# Replacements in a nanobody modelled against a VapC toxin

The target was a VapC family toxin from a type II toxin-antitoxin system of Mesorhizobium.

Target sequence: MYLLDTSIVSDVQRRLPKPTAWLASVDPASINLSVITLGEIERGSPSCTRSIPERGMRLDLWLRELRRDNADRILAVTEDVALSWGRISAGRTRGSADMLIAATAVVHDLILVTRNVADFDETGVTVLNPWTI

Starting nanobody, numbered sequentially along the chain: DVQLVESGGGLVQPGGSLRLSCAASGFTFSSFVMGWFRQAPGKEREFIGAITPGGGSTFYAVSEKGRFTISRDNSKNTLYLQMNSLRPEDTAVYYCAASEKLYVNGDSFDYWGQGTLVTVSS

Co-folded model of the target and the binder:
């Protein structure tokens, strides 16, 4: 089973060839999302709406559909995830969102799907890069 | 001393099934990504797939119609490969491998067994 990092979700939303083909090749029920990814997409929506209102509305609609279609596979930041996040983030300067997503994957024993596999070295998370398959 | 020992290979008829085992010792088995490879005569080693340290998630490099299943039992320090609907082209030496770096891409494995021969022939 897989957890998508936010960049892979964005790549699929933009229909980039390799991540889209990989996603089509796996069972949809095996795909999980973090609540952090939903928050990151939502954070990007105000910036997009400010400059290109039509694009912002499309992103909001796409996010609503993403939530609806994956409702049972959206993973929260639980106490266990937060503790794992604290452990793997110690001494790092990396963004908190990436490490919260990594902690979610570790707690749930998921394969984190990302193009930046080296960014997750020494976190204990198992990673896959769909761009290099 | 890291040690990986495959077993369960042998001669099987086309359409048959076989379960390979890999006994692991010399490291904390439950902390490693484990994987299976095979090498047919005259061919390069081929990555079959990998399984997470906890055993909860698997990746398969080859979409072989779901004929092969990777599993592990961390209480027995053992990795498994269940092979169904075997074909003559599955004839190969099958290798167990371990990765400390936790990548499931097939170029990241550091420790290897000696292999077990599977022959699919009538």
């Amino acid at each position: 089973m897989y957890l998508l990092d936010t960049s892979i979700v964005s790549d699929v939303q933009r229909r980039l060839p390799k991540p889209t083909a990989w996603l089509a090749s796996v069972d949809p029920a095996s795909i999980n999302l973090s609540v952090i990814t939903l928050g990151e997409i939502e954070r990007g929506s105000p910036s997009c709406t400010r400059s290109i209102p039509e694009r912002g509305m499309r992103l909001d609609l796409w996010l609503r559909e993403l939530r609806r279609d994956n409702a049972d596979r959206i993973l929260a930041v639980t106490e266990d995830v937060a503790l794992s996040w604290g452990r793997i983030s110690a001494g790092r300067t990396r963004g908190s969102a990436d490490m919260l997503i990594a902690a979610t994957a570790v707690v749930h024993d998921l394969i984190l799907v990302t193009r930046n596999v080296a960014d997750f070295d020494e976190t204990g998370v198992t990673v896959l890069n769909p761009w290099t398959i | 001393d890291v040690q990986l020992v495959e077993s369960g290979g042998g001669l099987v008829q086309p359409g048959g099934s076989l379960r390979l085992s890999c006994a692991a010792s010399g490291f904390t088995f439950s902390s490693f990504v484990m994987g299976w490879f095979r090498q047919a005569p005259g061919k390069e080693r081929e990555f079959i797939g990998a399984i997470t340290p906890g055993g909860g998630s698997t990746f398969y490099a080859v979409s072989e119609k779901g004929r092969f299943t990777i599993s592990r039992d961390n209480s027995k320090n053992t990795l498994y490969l269940q092979m169904n609907s075997l074909r003559p082209e599955d004839t190969a030496v099958y290798y167990c491998a371990a990765s400390e770096k936790l990548y499931v891409n097939g170029d990241s494995f550091d420790y290897w067994g000696q292999g077990t021969l599977v022959t699919v022939s009538s």

Nothing was measured experimentally; all structures and binding effects were predicted by computation.

## 1. V104->F

In the binder's CDR3, V104 rested against target I111 and L128 and made a backbone-to-backbone hydrogen bond with V127. Following V104->F, the target was predicted to be bound far worse than by the starting nanobody, which remained the working design. The mutant could not be placed reliably, perhaps because the ring was too bulky for a space that suited valine.

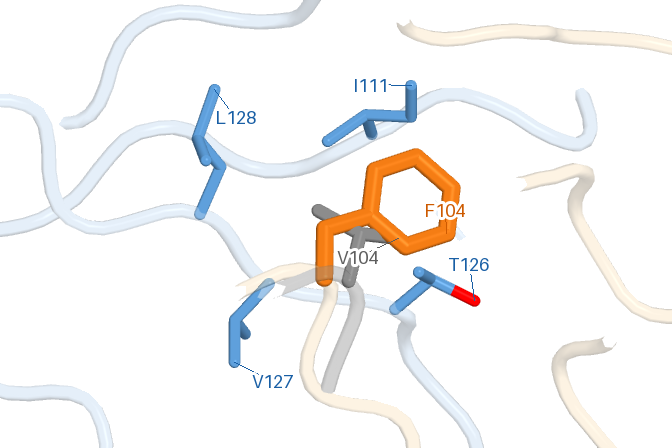
V104->F, with the old side chain gray, the new one orange, and target I111, T126, V127 and L128 blue. These views use one predicted model apiece and draw its polar contacts as dashes; the text counts only contacts that most of the models share.

## 2. T58->A

T58, in CDR2, only grazed target M1, Y2 and I111. The T58->A mutant was a better predicted binder and became the working design. Alanine stayed in marginal contact with Y2 and I111, so the contacts did not explain the gain.

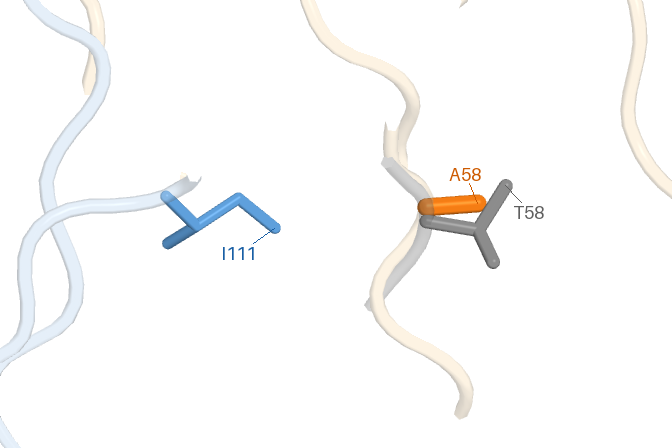
T58->A beside target I111.

## 3. T52->N

T52 of CDR2 hydrogen-bonded to target D109 and lay against I111 and T126. The T52->N replacement left the computed affinity about the same and was not retained. Asparagine bonded to both the side chain and backbone of D109 and still touched T126, but packing on I111 disappeared, as did that of binder V33 on T126. The gains and losses may have cancelled.

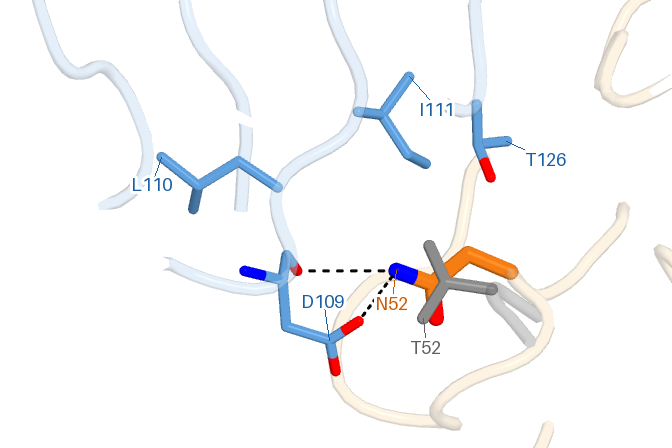
T52->N among target D109, L110, I111 and T126.

## 4. Y103->R

Y103 of CDR3 leaned on target V117 and V127 and hydrogen-bonded to D121. Following Y103->R, the target was expected to be bound better, and the replacement joined T58->A in the working design. Arginine kept both valine contacts and formed a salt bridge with D121. Its aliphatic stem probably stood in for the ring while its positive tip complemented the carboxylate.

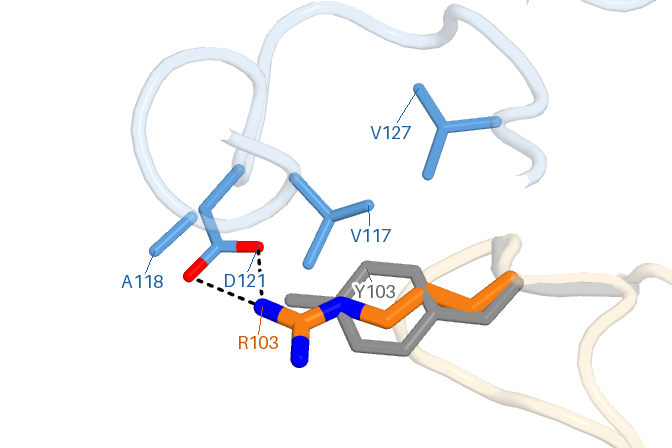
Y103->R with target V117, A118, D121 and V127.

## 5. G55->E

In the working design, G55 of CDR2 only brushed target D109. The G55->E mutant was a far worse predicted binder and was set aside. No dependable bound arrangement emerged. Glutamate may have been repelled by D109, or the loop may have needed the backbone freedom of glycine.

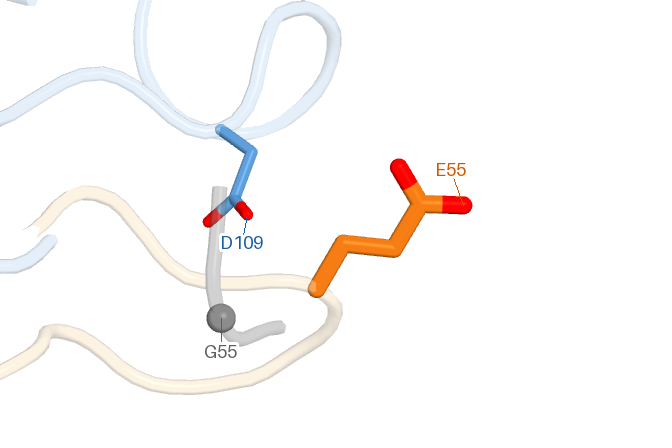
G55->E laid onto the earlier design's pose, near target D109.

## 6. N105->Y

N105 of CDR3 lay against target N129 and hydrogen-bonded to its backbone and to T132. The N105->Y replacement sharply decreased the computed affinity and was dropped. Tyrosine merely skimmed L128 and T132, although binder G54 gained a backbone hydrogen bond to target D109. The ring was probably unable to reproduce the close polar contacts of the small amide.

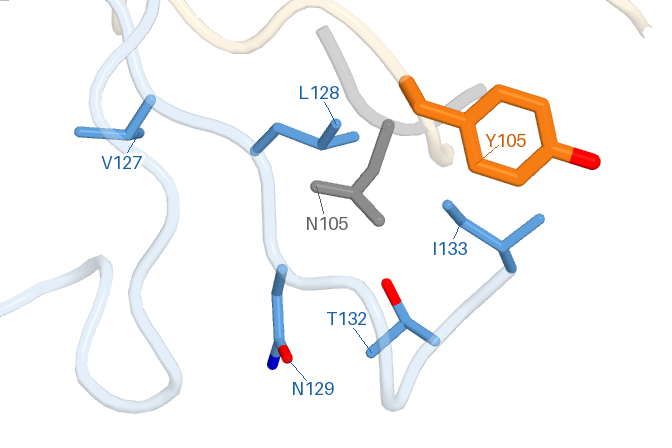
N105->Y with target L128, N129, T132 and their neighbours.

## 7. L102->N

L102 of CDR3 covered target G124 and V125, and its backbone hydrogen-bonded to that of V127. Following L102->N, the target was predicted to be bound about as well as by the working design, which kept leucine. Asparagine preserved the backbone bond but lost the packing, while binder G54 gained a backbone bond to target D109. Leucine's packing thus seemed dispensable, at least given a side chain of similar size.

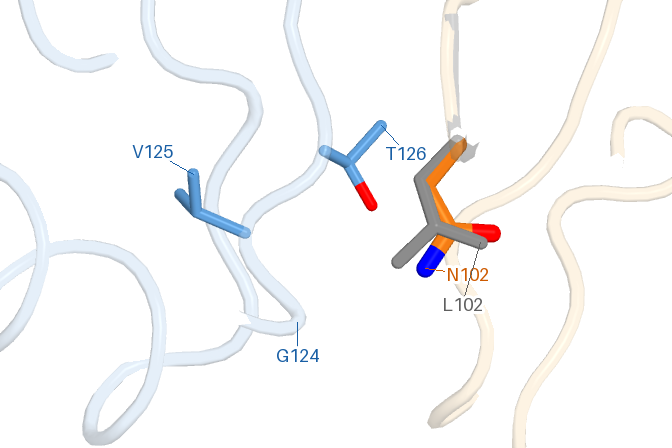
L102->N beside target G124, V125 and T126.

## 8. F59->P

F59 of CDR2 sat against target Y2, L128 and I133. The F59->P mutant was a worse modelled binder than the working design and was not kept. Proline touched Y2 and I111 but no longer reached L128 or I133. Its small ring probably covered too little of this hydrophobic patch, and may also have constrained the backbone.

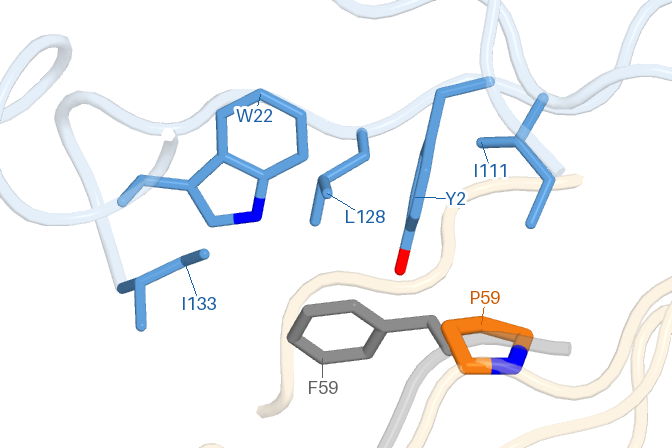
F59->P among target Y2, W22, I111, L128 and I133.

## 9. G54->D

G54 of CDR2 made only glancing contact with target D109. The G54->D replacement greatly decreased the predicted affinity and was discarded. The mutant had no trustworthy position on the target, and repulsion between the new carboxylate and D109 was a plausible cause.

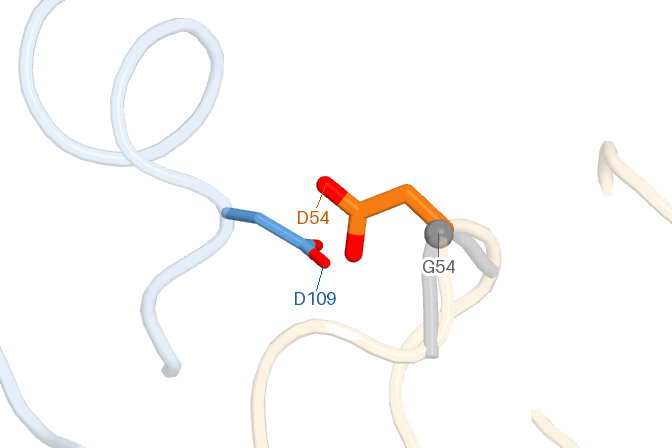
G54->D laid onto the earlier design's pose, near target D109.

## 10. G54->K

The same glycine, at the fringe of target D109, was next exchanged for lysine. Following G54->K, the target was predicted to be bound better, and the mutant became the working design. Lysine packed against D109. Although no salt bridge was modelled, the opposite effects of aspartate and lysine suggested that positive charge suited this acidic neighbourhood.

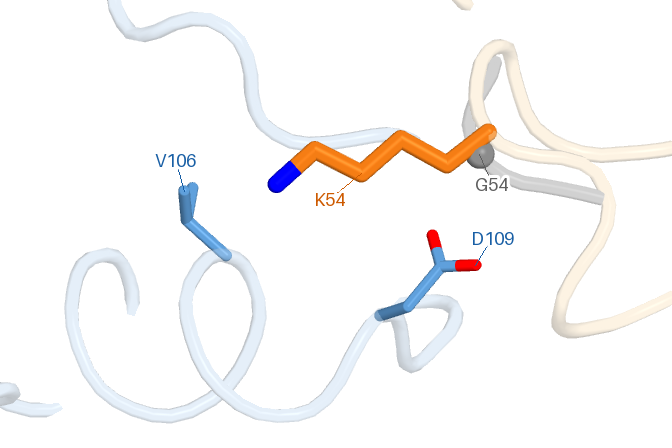
G54->K with target V106 and D109.

## 11. T52->L

Binder T52 still combined a hydrogen bond to target D109 with packing against I111 and T126. The T52->L mutant was a far worse predicted binder than the working design and was rejected. Its placement was too uncertain to assign contacts. Leucine is larger than threonine and lacks a hydroxyl, so crowding and loss of the D109 bond were both possible causes.

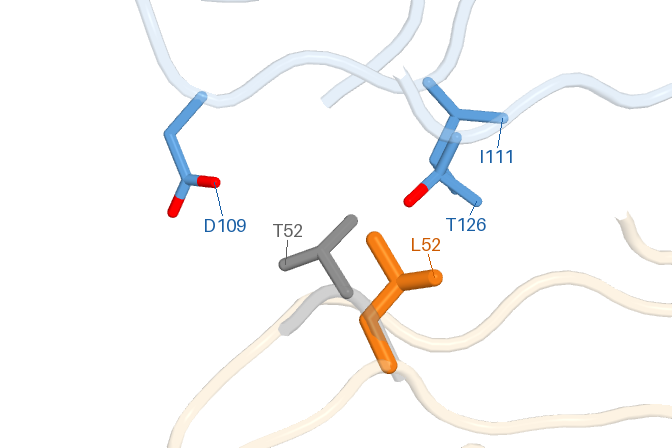
T52->L with target D109, I111 and T126.

## 12. S99->N

S99 of CDR3 had no persistent contact with the target. The S99->N replacement did not appreciably alter the computed affinity, and serine stayed. Asparagine likewise found no lasting partner, consistent with a position outside the interface.

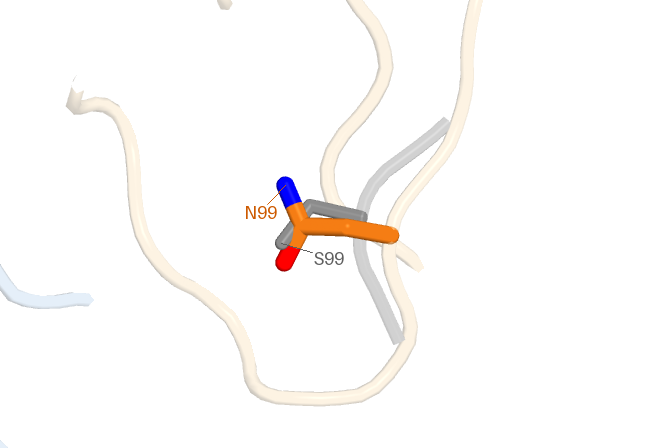
S99->N, with no target residue close enough to be drawn.

## 13. T52->Q

Glutamine was next placed at binder position 52, where threonine bonded to target D109 and touched I111 and T126. Following T52->Q, the target was expected to be bound far worse, and the working design was unchanged. Glutamine kept the packing but not the hydrogen bond. Binder V33 also lost its packing on T126, K54 its packing on D109, and G56 its backbone bond to D109. Being one methylene longer than the tolerated asparagine, it may have pushed the loop away.

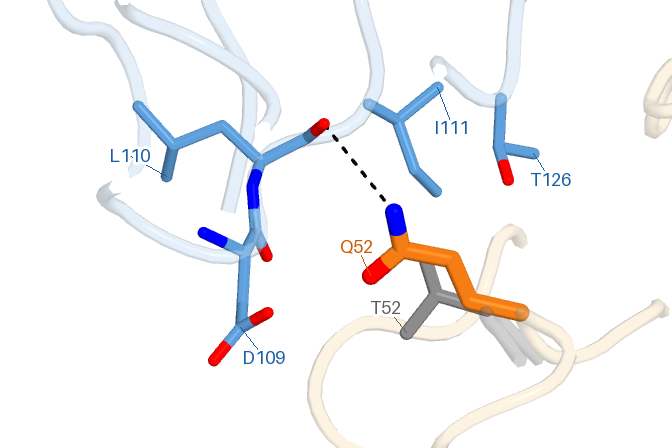
T52->Q among target D109, L110, I111 and T126.

## 14. T52->E

The same threonine, with its contacts to target D109, I111 and T126, was then changed to glutamate. The T52->E mutant was a far worse modelled binder than the working design and was not adopted. No reliable complex was obtained. Glutamate probably combined the excess length of glutamine with an unfavourable charge beside D109.

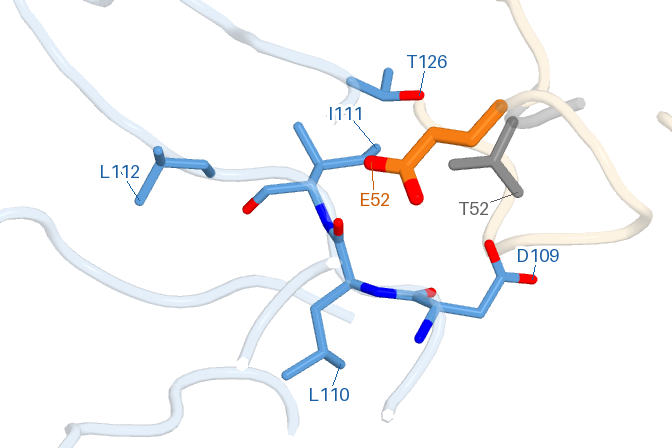
T52->E laid onto the earlier design's pose, with target D109, I111, T126 and nearby residues.

## 15. L102->G

Binder L102 lay over target G124 and V125 and paired its backbone with V127. The L102->G replacement strongly decreased the predicted affinity and was not carried forward. The V127 bond survived, and binder G55 gained a backbone bond to target D109, but the packing vanished. Asparagine had lost that packing without penalty, so the cause may instead have been an unfilled space or a looser loop.

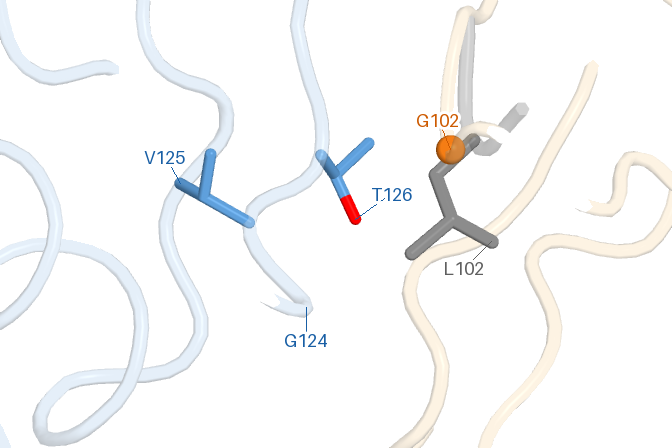
L102->G beside target G124, V125 and T126.

## 16. N105->M

Binder N105 touched target N129 and hydrogen-bonded to its backbone and to T132. Following N105->M, the target was predicted to be bound worse than by the working design, which kept asparagine. Methionine rested against V117 and N129 but made neither hydrogen bond. The added nonpolar contact apparently did not compensate.

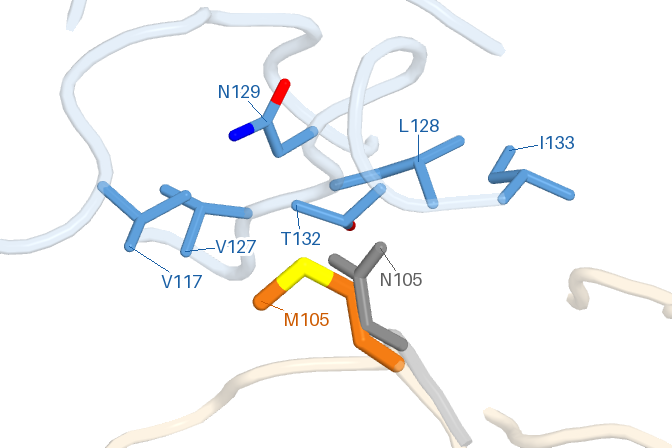
N105->M with target V117, N129, T132 and their neighbours.

## 17. N105->Q

The next replacement lengthened the amide side chain through which binder N105 engaged target N129 and T132. The N105->Q mutant was a worse predicted binder than the working design and was set aside. Glutamine reproduced the packing and both hydrogen bonds, so the contacts did not account for the decline. A longer, more flexible chain may have been costlier to hold in place.

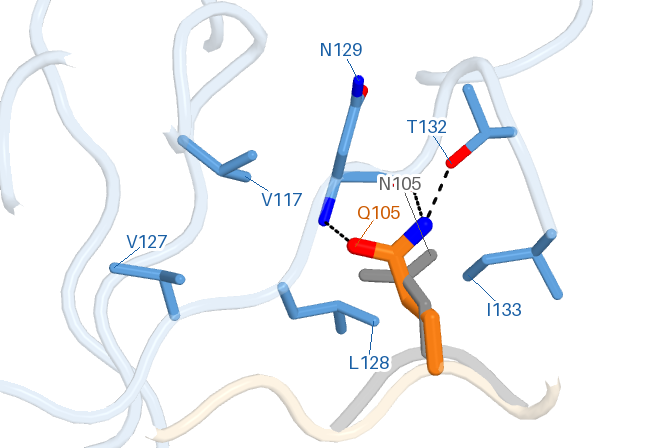
N105->Q with target V117, N129, T132 and surrounding residues.

## 18. L102->S

Serine was substituted for binder L102, which contacted target G124 and V125 and the backbone of V127. The L102->S replacement greatly decreased the computed affinity and was rejected. Only the backbone bond remained, as with asparagine and glycine. Since these contacts did not distinguish the three mutants, side-chain size was a plausible explanation: asparagine alone approached the bulk of leucine.

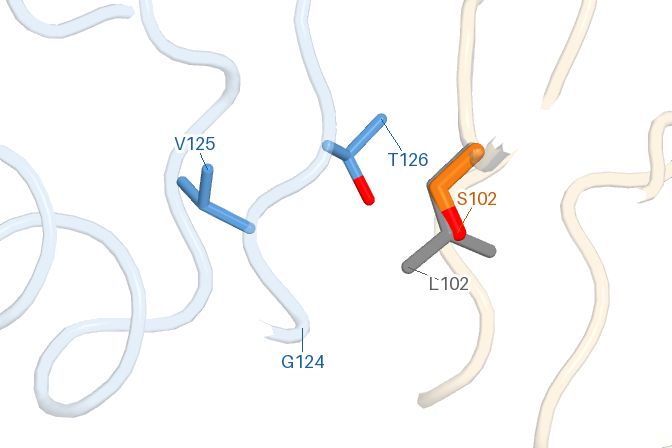
L102->S beside target G124, V125 and T126.

## The final design and the preferences of the target

The best design overall carried G54->K/T58->A/Y103->R. It was predicted to bind far better than the starting nanobody, and its interface was modelled with confidence.

Final sequence: DVQLVESGGGLVQPGGSLRLSCAASGFTFSSFVMGWFRQAPGKEREFIGAITPKGGSAFYAVSEKGRFTISRDNSKNTLYLQMNSLRPEDTAVYYCAASEKLRVNGDSFDYWGQGTLVTVSS

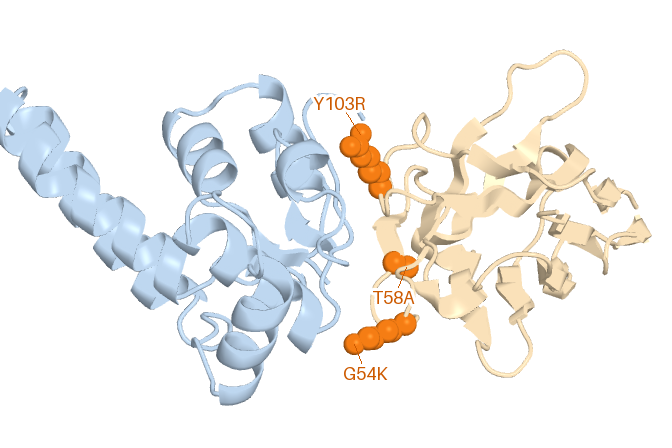
The final complex, with the target pale blue, the binder pale orange, and the side chains that differ from the start as orange spheres.

Around target D109, the predictions favoured a CDR2 with a short hydrogen-bonding side chain at binder position 52, either threonine or asparagine, together with lysine at 54 and glycine at 55. Phenylalanine at 59 suited the hydrophobic patch of target Y2, L128 and I133, and alanine was preferred to threonine at 58 for no evident reason. Binder G56 and S57 also hydrogen-bonded to D109, and V33 touched target T126, but these three were never varied.

In CDR3, binder positions 102 and 104 paired their backbones with target V127. Here the predictions favoured a side chain of roughly leucine's size at 102, arginine at 103 facing target D121, a compact valine at 104, and asparagine at 105 to bond with target N129 and T132.

They disfavoured acidic residues at binder positions 52, 54 and 55, all near D109, as well as longer or bulkier side chains at 52, 104 and 105, very small ones at 102, and proline at 59.